# A nanobody interface on a bacterial opioid growth factor receptor-related protein

Target, from Gammaproteobacteria (possibly a single domain): HFWLEHDHKYIQVLFPIDEGTKFNQHAPLVTQADREAFANSEELRIAHLKVLDLLLDFWGLQRDGCEISSLLELSPANHVWLKSHDHNQLRLTRAIRSLYLLGNEQIAANLCDFLVAAARETGMVSDKTVEYWRNALKG

Starting nanobody (VHH): EVQLVESGGGLVQAGGSLRLSCAASGSESDIIFVGWYRQAPGKQRVVVASIIGDVFKQYSNSVKGRFTISRDNAKNTVYLQMNSLKPEDTAVYYCWLPEPREQPYWGQGTQVTVSS

Predicted structure:
Amino acid sequence: HFWLEHDHKYIQVLFPIDEGTKFNQHAPLVTQADREAFANSEELRIAHLKVLDLLLDFWGLQRDGCEISSLLELSPANHVWLKSHDHNQLRLTRAIRSLYLLGNEQIAANLCDFLVAAARETGMVSDKTVEYWRNALKG
Amino acid sequence: EVQLVESGGGLVQAGGSLRLSCAASGSESDIIFVGWYRQAPGKQRVVVASIIGDVFKQYSNSVKGRFTISRDNAKNTVYLQMNSLKPEDTAVYYCWLPEPREQPYWGQGTQVTVSS
């Protein structure tokens, strides 16, 4: 739960997207050349999925191929993002966007679908967060 | 528990080169991600380069084309080759790796000073 709450630059390095901020001019940004390189390289896409698997464990989730699941009961104790206000909800949005941009579209969609279904089942996540998750797949 | 030790810093004239090393020990699992950060006097730590596996390398715009990150898995060591050094590269350089459940691991840092 820990340093992901306190080091905003961490998630930006692990899951780069096509937007930057004024406050981190040194963050890597995804270019069209990066998107093409990932589309053409299974090795790059697999490396990015290894990063995802590291964070999925922290988020109480797992991946098998393209499928996202939870081995544990959906709860705030097992899933830090099942709350009204948690920075991990925006970090999940960024992960979805980065995976989508960098050639893992089906996994990005499946992660989004799992999160939306969990939000509907538990009622613990705001509609605004669900909107952010869905919008990460657009573009 | 992972310990990180940076080395290879020093004083160099503009246009020169240095190679930094980050040796990791005590890993419980394969180290998938390593980043290099730097902190200039009075500034925040900022990312310089990162590597995932052997192949996914990222660089800040300020160092692209001049710096190269690489790793030697047999030695559990990540390198930062710094060429065409400029005075604005003067900073303490840290290697860093994520630990999602605890504080990220940081090395103690190695000073790089580039004189004009």
């Amino acid at each position: 739960h820990f340093w992901l709450e306190h080091d905003h630059k961490y998630i930006q390095v692990l899951f780069p997207i096509d937007e930057g901020t004024k406050f981190n001019q040194h963050a890597p940004l995804v270019t069209q050349a990066d998107r093409e390189a990932f589309a053409n390289s299974e090795e790059l896409r697999i490396a990015h999925l290894k990063v995802l698997d590291l964070l999925l464990d922290f988020w109480g989730l797992q991946r098998d191929g393209c499928e996202i699941s939870s081995l544990l009961e959906l709860s705030p104790a097992n899933h830090v993002w099942l709350k009204s206000h948690d920075h991990n909800q925006l970090r999940l949005t960024r992960a979805i966007r980065s995976l989508y941009l960098l050639g893992n579209e089906q996994i990005a969609a499946n992660l989004c679908d799992f999160l939306v279904a969990a939000a509907r089942e538990t009622g613990m996540v705001s509609d605004k967060t669900v909107e952010y998750w869905r919008n990460a797949l657009k573009g | 528990e992972v310990q990180l030790v940076e080395s290879g810093g020093g004083l160099v004239q503009a246009g020169g080169s240095l190679r930094l090393s980050c040796a990791a020990s005590g890993s419980e699992s394969d180290i998938i991600f390593v980043g290099w950060y730097r902190q200039a006097p009075g500034k925040q730590r900022v990312v310089v380069a990162s590597i995932i596996g052997d192949v996914f390398k990222q660089y800040s715009n300020s160092v692209k084309g001049r710096f190269t990150i690489s790793r030697d898995n047999a030695k559990n060591t990540v390198y930062l080759q710094m060429n065409s050094l400029k005075p604005e590269d003067t900073a303490v350089y840290y290697c860093w790796l994520p630990e999602p459940r605890e504080q990220p691991y940081w090395g103690q840092g190695t000073q790089v000073t580039v004189s004009s």

The starting nanobody covered a largely hydrophobic site. CDR1 lay against target V13, L14 and K50, CDR2 reached target F38, L44 and A47, and CDR3 ran across target W3, Y10, L54 and F58. Framework residues met target K9 and H26. Numbering is sequential along each chain rather than by an antibody scheme, and all substitutions are in the binder.

All structures and effects described here were computed, and real binding may differ.

## CDR3 and its neighbouring loops

The first variant combined I32→L in CDR1 with P100→E in CDR3. I32 had rested on target K50, and P100 on target L54 and F58. It was predicted to bind more weakly than the start, with no reliable pose. A charge beside two hydrophobic residues may have been costly, but neither substitution was tested alone.

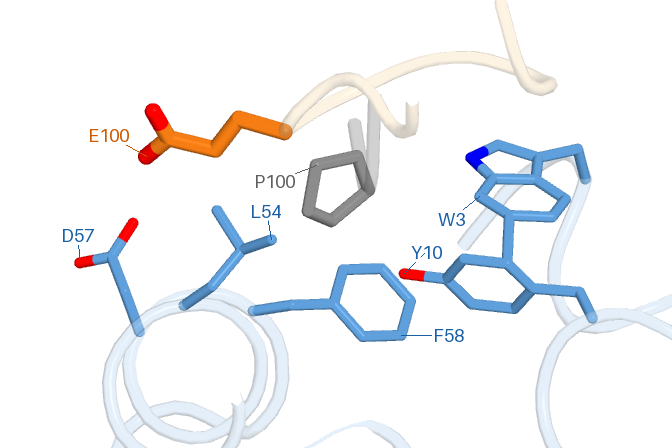
P100→E overlaid on the earlier pose near target W3, L54 and F58, with the old side chain gray, the new one orange and target residues blue. Each close-up shows one of several predicted models, with close polar atoms joined by dashes; the text counts only contacts that most of the models share.

P100→E was next paired with P104→G, replacing the CDR3 prolines that touched target L54 and F58, and target W3, respectively. Weaker binding was predicted, and the complex was uncertain. Losing both rings may have loosened the loop.

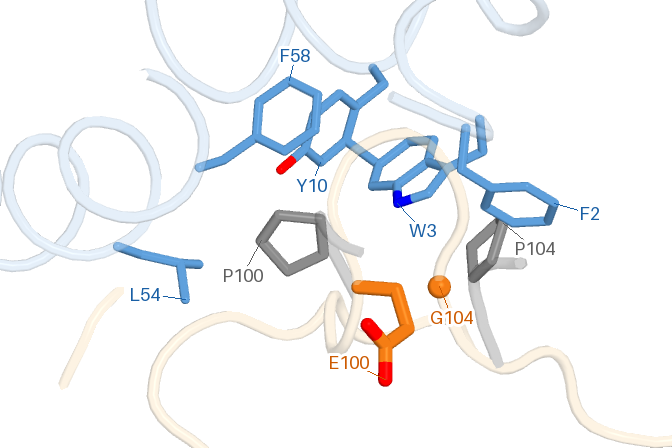
P100→E and P104→G overlaid on the earlier pose near target W3, L54 and F58.

Within CDR1, I32→S and F33→Y altered residues lying against target K50 and against target V13 and L14, respectively. This variant was predicted to bind more weakly and could not be placed with confidence. Both substitutions added hydroxyls, perhaps unwelcome where nonpolar surfaces met.

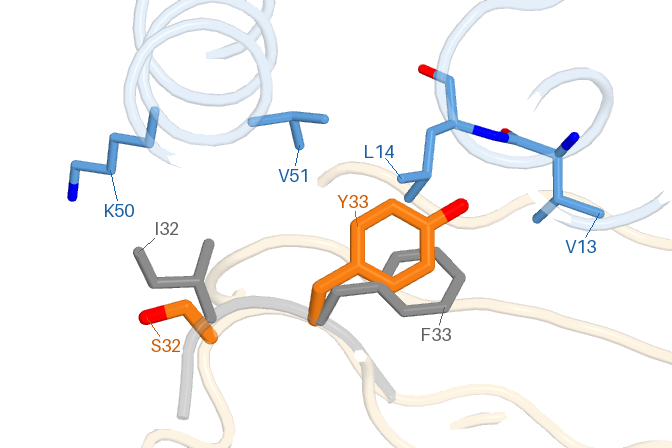
I32→S and F33→Y overlaid on the earlier pose near target V13, L14 and K50.

F56→M in CDR2 came with R101→E in CDR3. F56 had contacted target F38 and L44, while R101 touched target F58 and made a salt bridge and backbone hydrogen bond to target D57. The prediction was weaker binding, without a dependable pose. Either the lost aromatic ring or an acid facing target D57 could account for it.

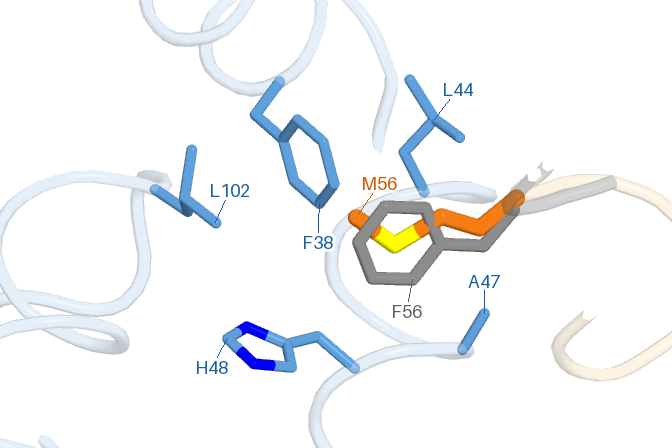
F56→M overlaid on the earlier pose near target F38, L44 and A47.

I32→F enlarged the residue against target K50, and P100→A trimmed the one against target L54 and F58. The pair was predicted to bind more weakly. No convincing pose emerged, leaving crowding in CDR1 and lost packing in CDR3 as possible causes.

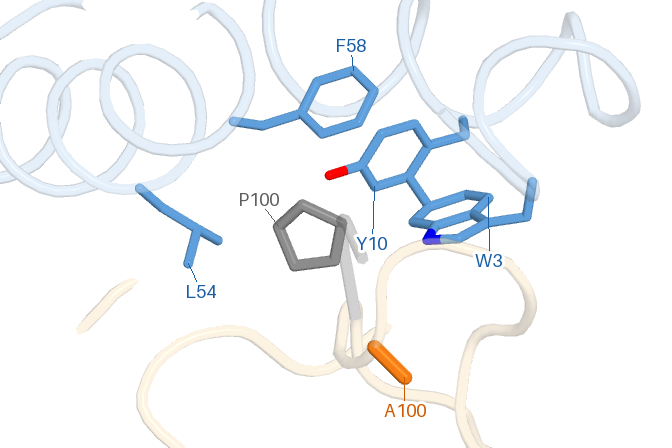
P100→A overlaid on the earlier pose near target W3, L54 and F58.

## CDR1 and CDR3 along the hydrophobic patch

F33→K replaced the ring on target V13 and L14, while Q103→F changed the CDR3 residue touching target F2. Predicted binding was weaker, and the arrangement unresolved. Burying a lysine against aliphatic side chains was a plausible penalty.

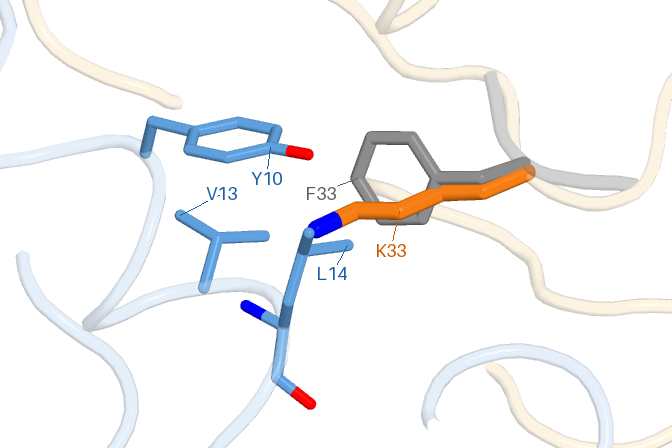
F33→K overlaid on the earlier pose near target Y10, V13 and L14.

F33→H put a different ring at the target V13 and L14 contact, and R101→I replaced the salt-bridge partner of target D57. This variant was predicted to bind more weakly, again with an uncertain pose. Histidine's polarity or the missing charge pair may have contributed.

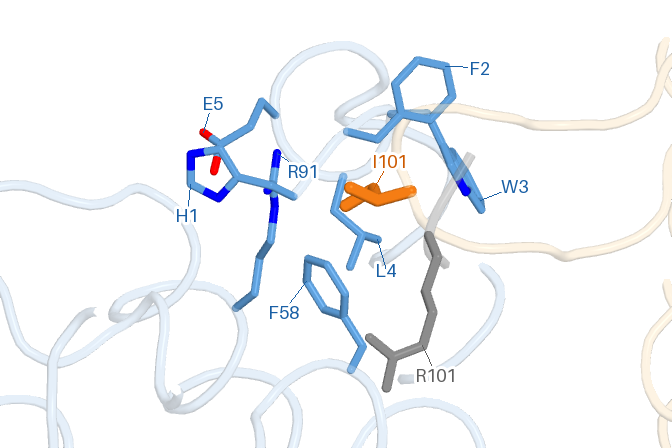
R101→I overlaid on the earlier pose near target F2, W3 and F58.

F33→V shortened the residue on target V13 and L14, alongside P98→L at a CDR3 position that only grazed target L54. The variant was predicted to bind more tightly and became the current lead. L98 packed against target W3 and L54, while V33 merely brushed target L14 and V51. Binder W106 gained a hydrogen bond to target Y10, but binder P100 lost its packing and R101 its backbone hydrogen bond. The smaller valine and longer leucine may together have reseated CDR3.

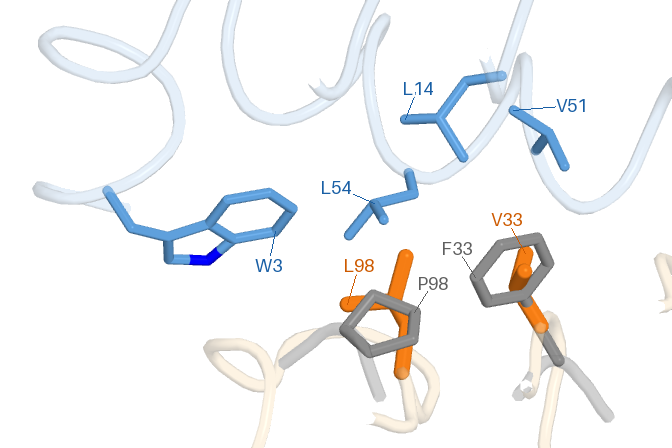
F33→V and P98→L near target W3, L14, V51 and L54, with the old binder overlaid on the new pose.

On this background, P100→E was combined with E102→G in CDR3. P100 now had no steady contact, and E102 only skimmed target W3. Tighter binding was predicted, and both were kept. The new residues made only marginal contacts, but binder L98 reached target L14, and framework Y37 and V47 met target K9 and P28, respectively. Glycine may have let the loop settle, and glutamate, unlike in the earlier variants, displaced no proline packing.

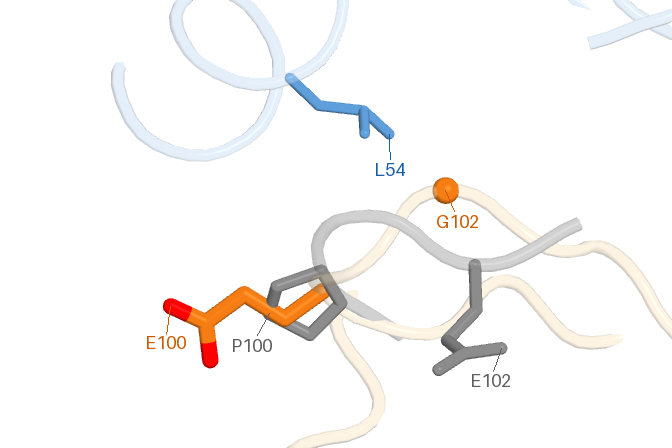
P100→E and E102→G near target L54.

I32→L returned, this time with P104→S. I32 now lay against target V51, and P104 against target W3. The variant was predicted to bind more tightly and took over as the current lead. L32 spanned target K50 and V51, while S104 kept the target W3 contact. Leucine's different branching may have suited the shifted interface, although its contribution was not isolated.

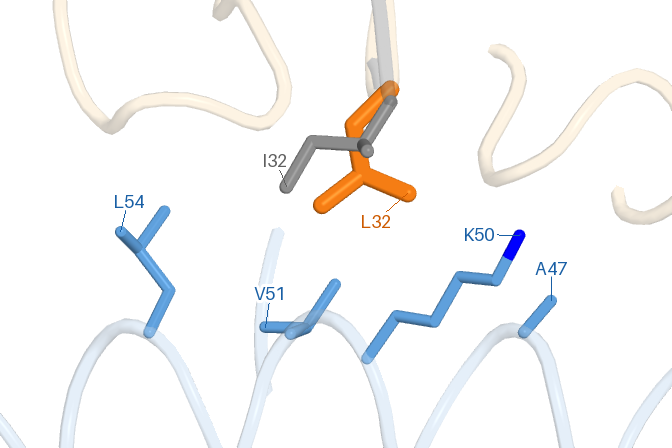
I32→L near target A47, K50, V51 and L54.

## CDR2 and the surrounding contacts

F56→V and L98→A shortened two side chains. F56 had covered target D34, F38 and L44, and L98 had bridged target W3, L14 and L54. Predicted binding was far weaker than for the current lead, with no credible pose. Removing bulk probably left both hydrophobic patches underfilled.

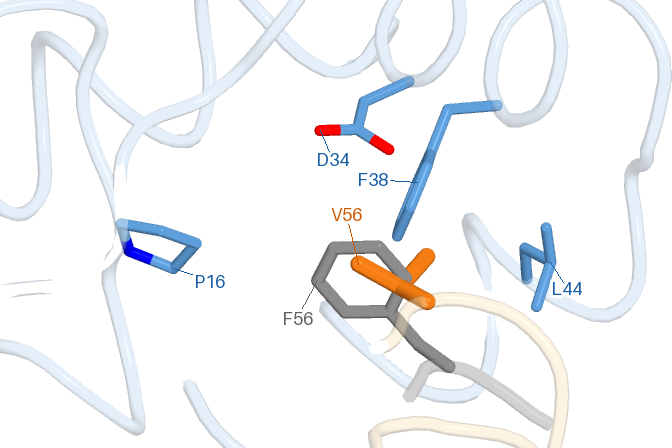
F56→V near target P16, D34, F38 and L44.

Two CDR2 substitutions followed, I52→L and Q58→M. I52 had touched target A47, while Q58 lay on target P16 and P28 and hydrogen-bonded to the backbone of target V13. The pair was predicted to bind more tightly and was carried forward. L52 contacted target F38, A47 and H48, and M58 added target L29 and V30 to the two prolines. Broader nonpolar packing apparently outweighed the lost hydrogen bond and binder V55's lost contacts with target E43 and L44. Binder W106 also gained a hydrogen bond to target D7.

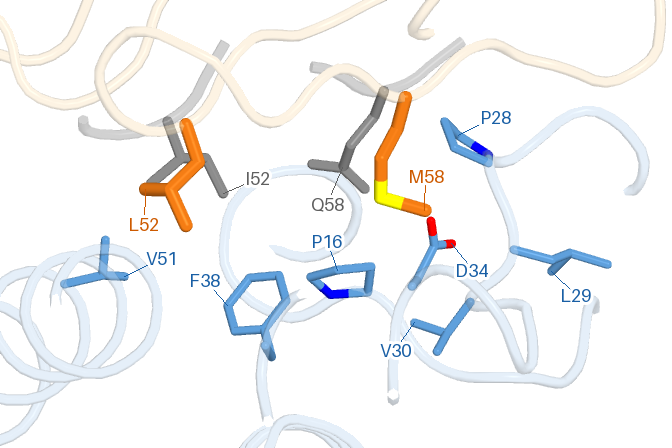
I52→L and Q58→M near target P16, P28, L29, V30 and F38.

Y59→R in CDR2 and R101→F in CDR3 changed residues that only brushed target P28 and L54, respectively. The variant was predicted to bind much more weakly. Both contacts stayed marginal, while binder W106 left target K9 and binder S60 gained a hydrogen bond to the backbone of target H26. These small shifts did not explain so large a loss.

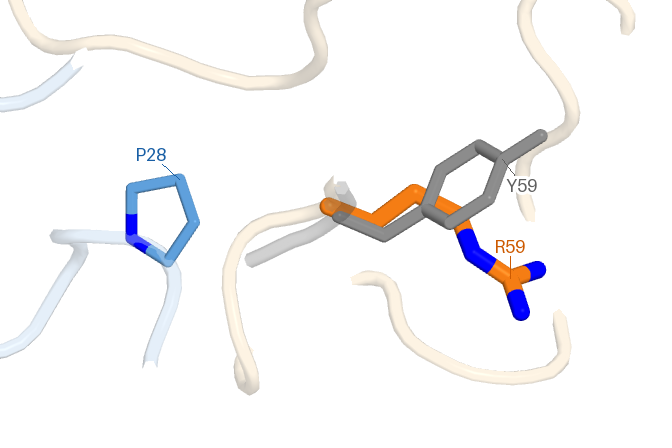
Y59→R near target P28.

E28→I in CDR1 and Q103→S in CDR3 replaced residues without steady target contacts. Predicted binding was essentially unchanged, and the current lead stayed. I28 remained clear of the target and S103 only grazed target W3, consistent with peripheral positions.

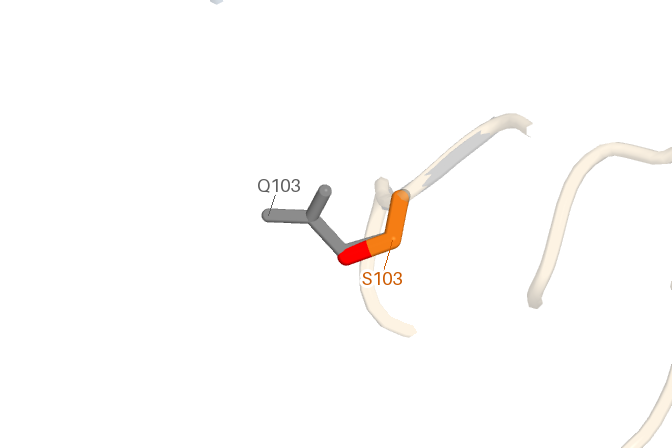
Q103→S, with no target residue close enough to be drawn.

F56→K and W96→E exchanged aromatic rings for charges. F56 had sat against target D34, F38 and L44, and CDR3's W96 against target W3 and Y10. Far weaker binding was predicted, and no pose could be trusted. Charged side chains were probably poor replacements on these largely nonpolar surfaces, even with target D34 near the lysine.

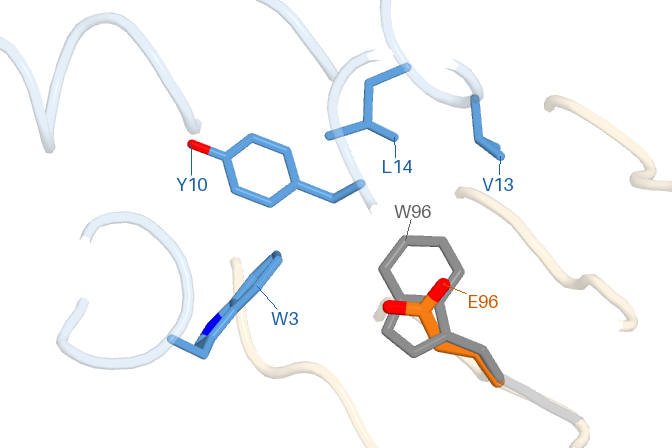
W96→E overlaid on the earlier pose near target W3, Y10, V13 and L14.

M58→W enlarged the residue against target P16, P28, L29 and V30, while E100→S replaced one that by now formed a salt bridge with target K50. This variant was predicted to bind much more weakly. W58 lay instead along target H26, A27 and P28, the salt bridge vanished, and binder Y37 and S50 lost target V13. The rigid indole may not have fitted where methionine did, though the missing charge could also have mattered.

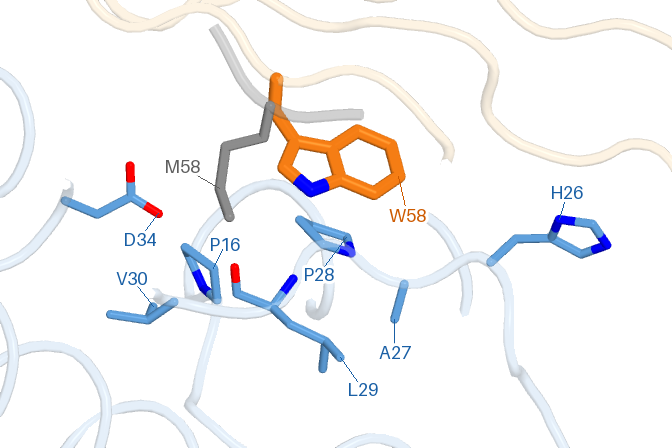
M58→W near target P16, H26, A27, P28, L29 and V30.

In CDR2, S50→R changed a small residue against target V13, and Y59→L one that skimmed target P28. The pair was predicted to bind far more weakly and lacked a reliable pose. Arginine was probably too large and too charged for the space beside target V13, although both variants that replaced Y59 fared poorly.

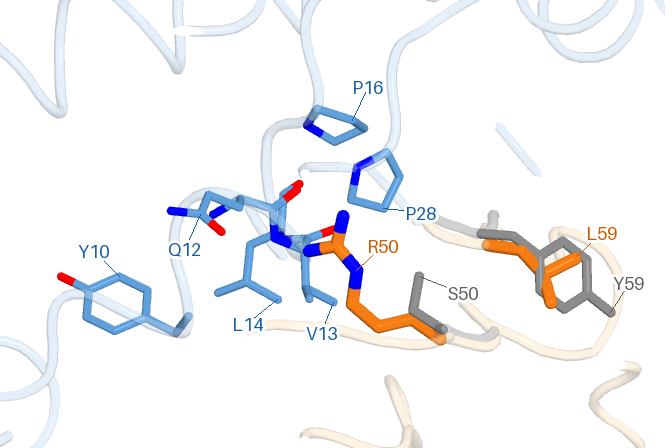
S50→R and Y59→L overlaid on the earlier pose near target V13, L14 and P28.

## The whole interface

The best design carried I32→L, F33→V, I52→L, Q58→M, P98→L, P100→E, E102→G and P104→S. It was predicted to bind far more tightly than the start, with a confidently modelled interface.

Final nanobody: EVQLVESGGGLVQAGGSLRLSCAASGSESDILVVGWYRQAPGKQRVVVASILGDVFKMYSNSVKGRFTISRDNAKNTVYLQMNSLKPEDTAVYYCWLLEERGQSYWGQGTQVTVSS

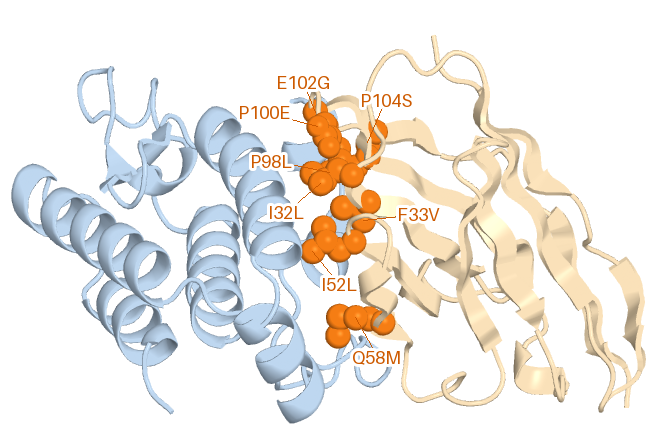
The final complex, with the target pale blue, the binder pale orange and side chains that differ from the start as orange spheres.

Because substitutions came in pairs, individual preferences remained inferences. The predictions favored a hydrophobic core, with binder W96 against target W3 and Y10, and binder L98 bridging target W3, L14 and L54. Nearby, they favored compact binder residues, V33 at target L14 and S50 at target V13, plus binder L32 across target A47, K50 and V51.

In CDR2, they favored binder F56 and L52 around target F38, and a flexible, nonpolar M58 against target P16 and P28 to V30. Polar contacts completed the interface: binder E100 paired with target K50, binder Y37 with the backbone of target K9, and binder W106 with target D7.

The predictions disfavored variants with charges at binder positions 33, 50, 56 or 96, smaller side chains at 56 and 98, tryptophan at 58, or replacements for Y59. Context mattered too, since I32→L and P100→E appeared in improved variants only after F33→V and P98→L were in place.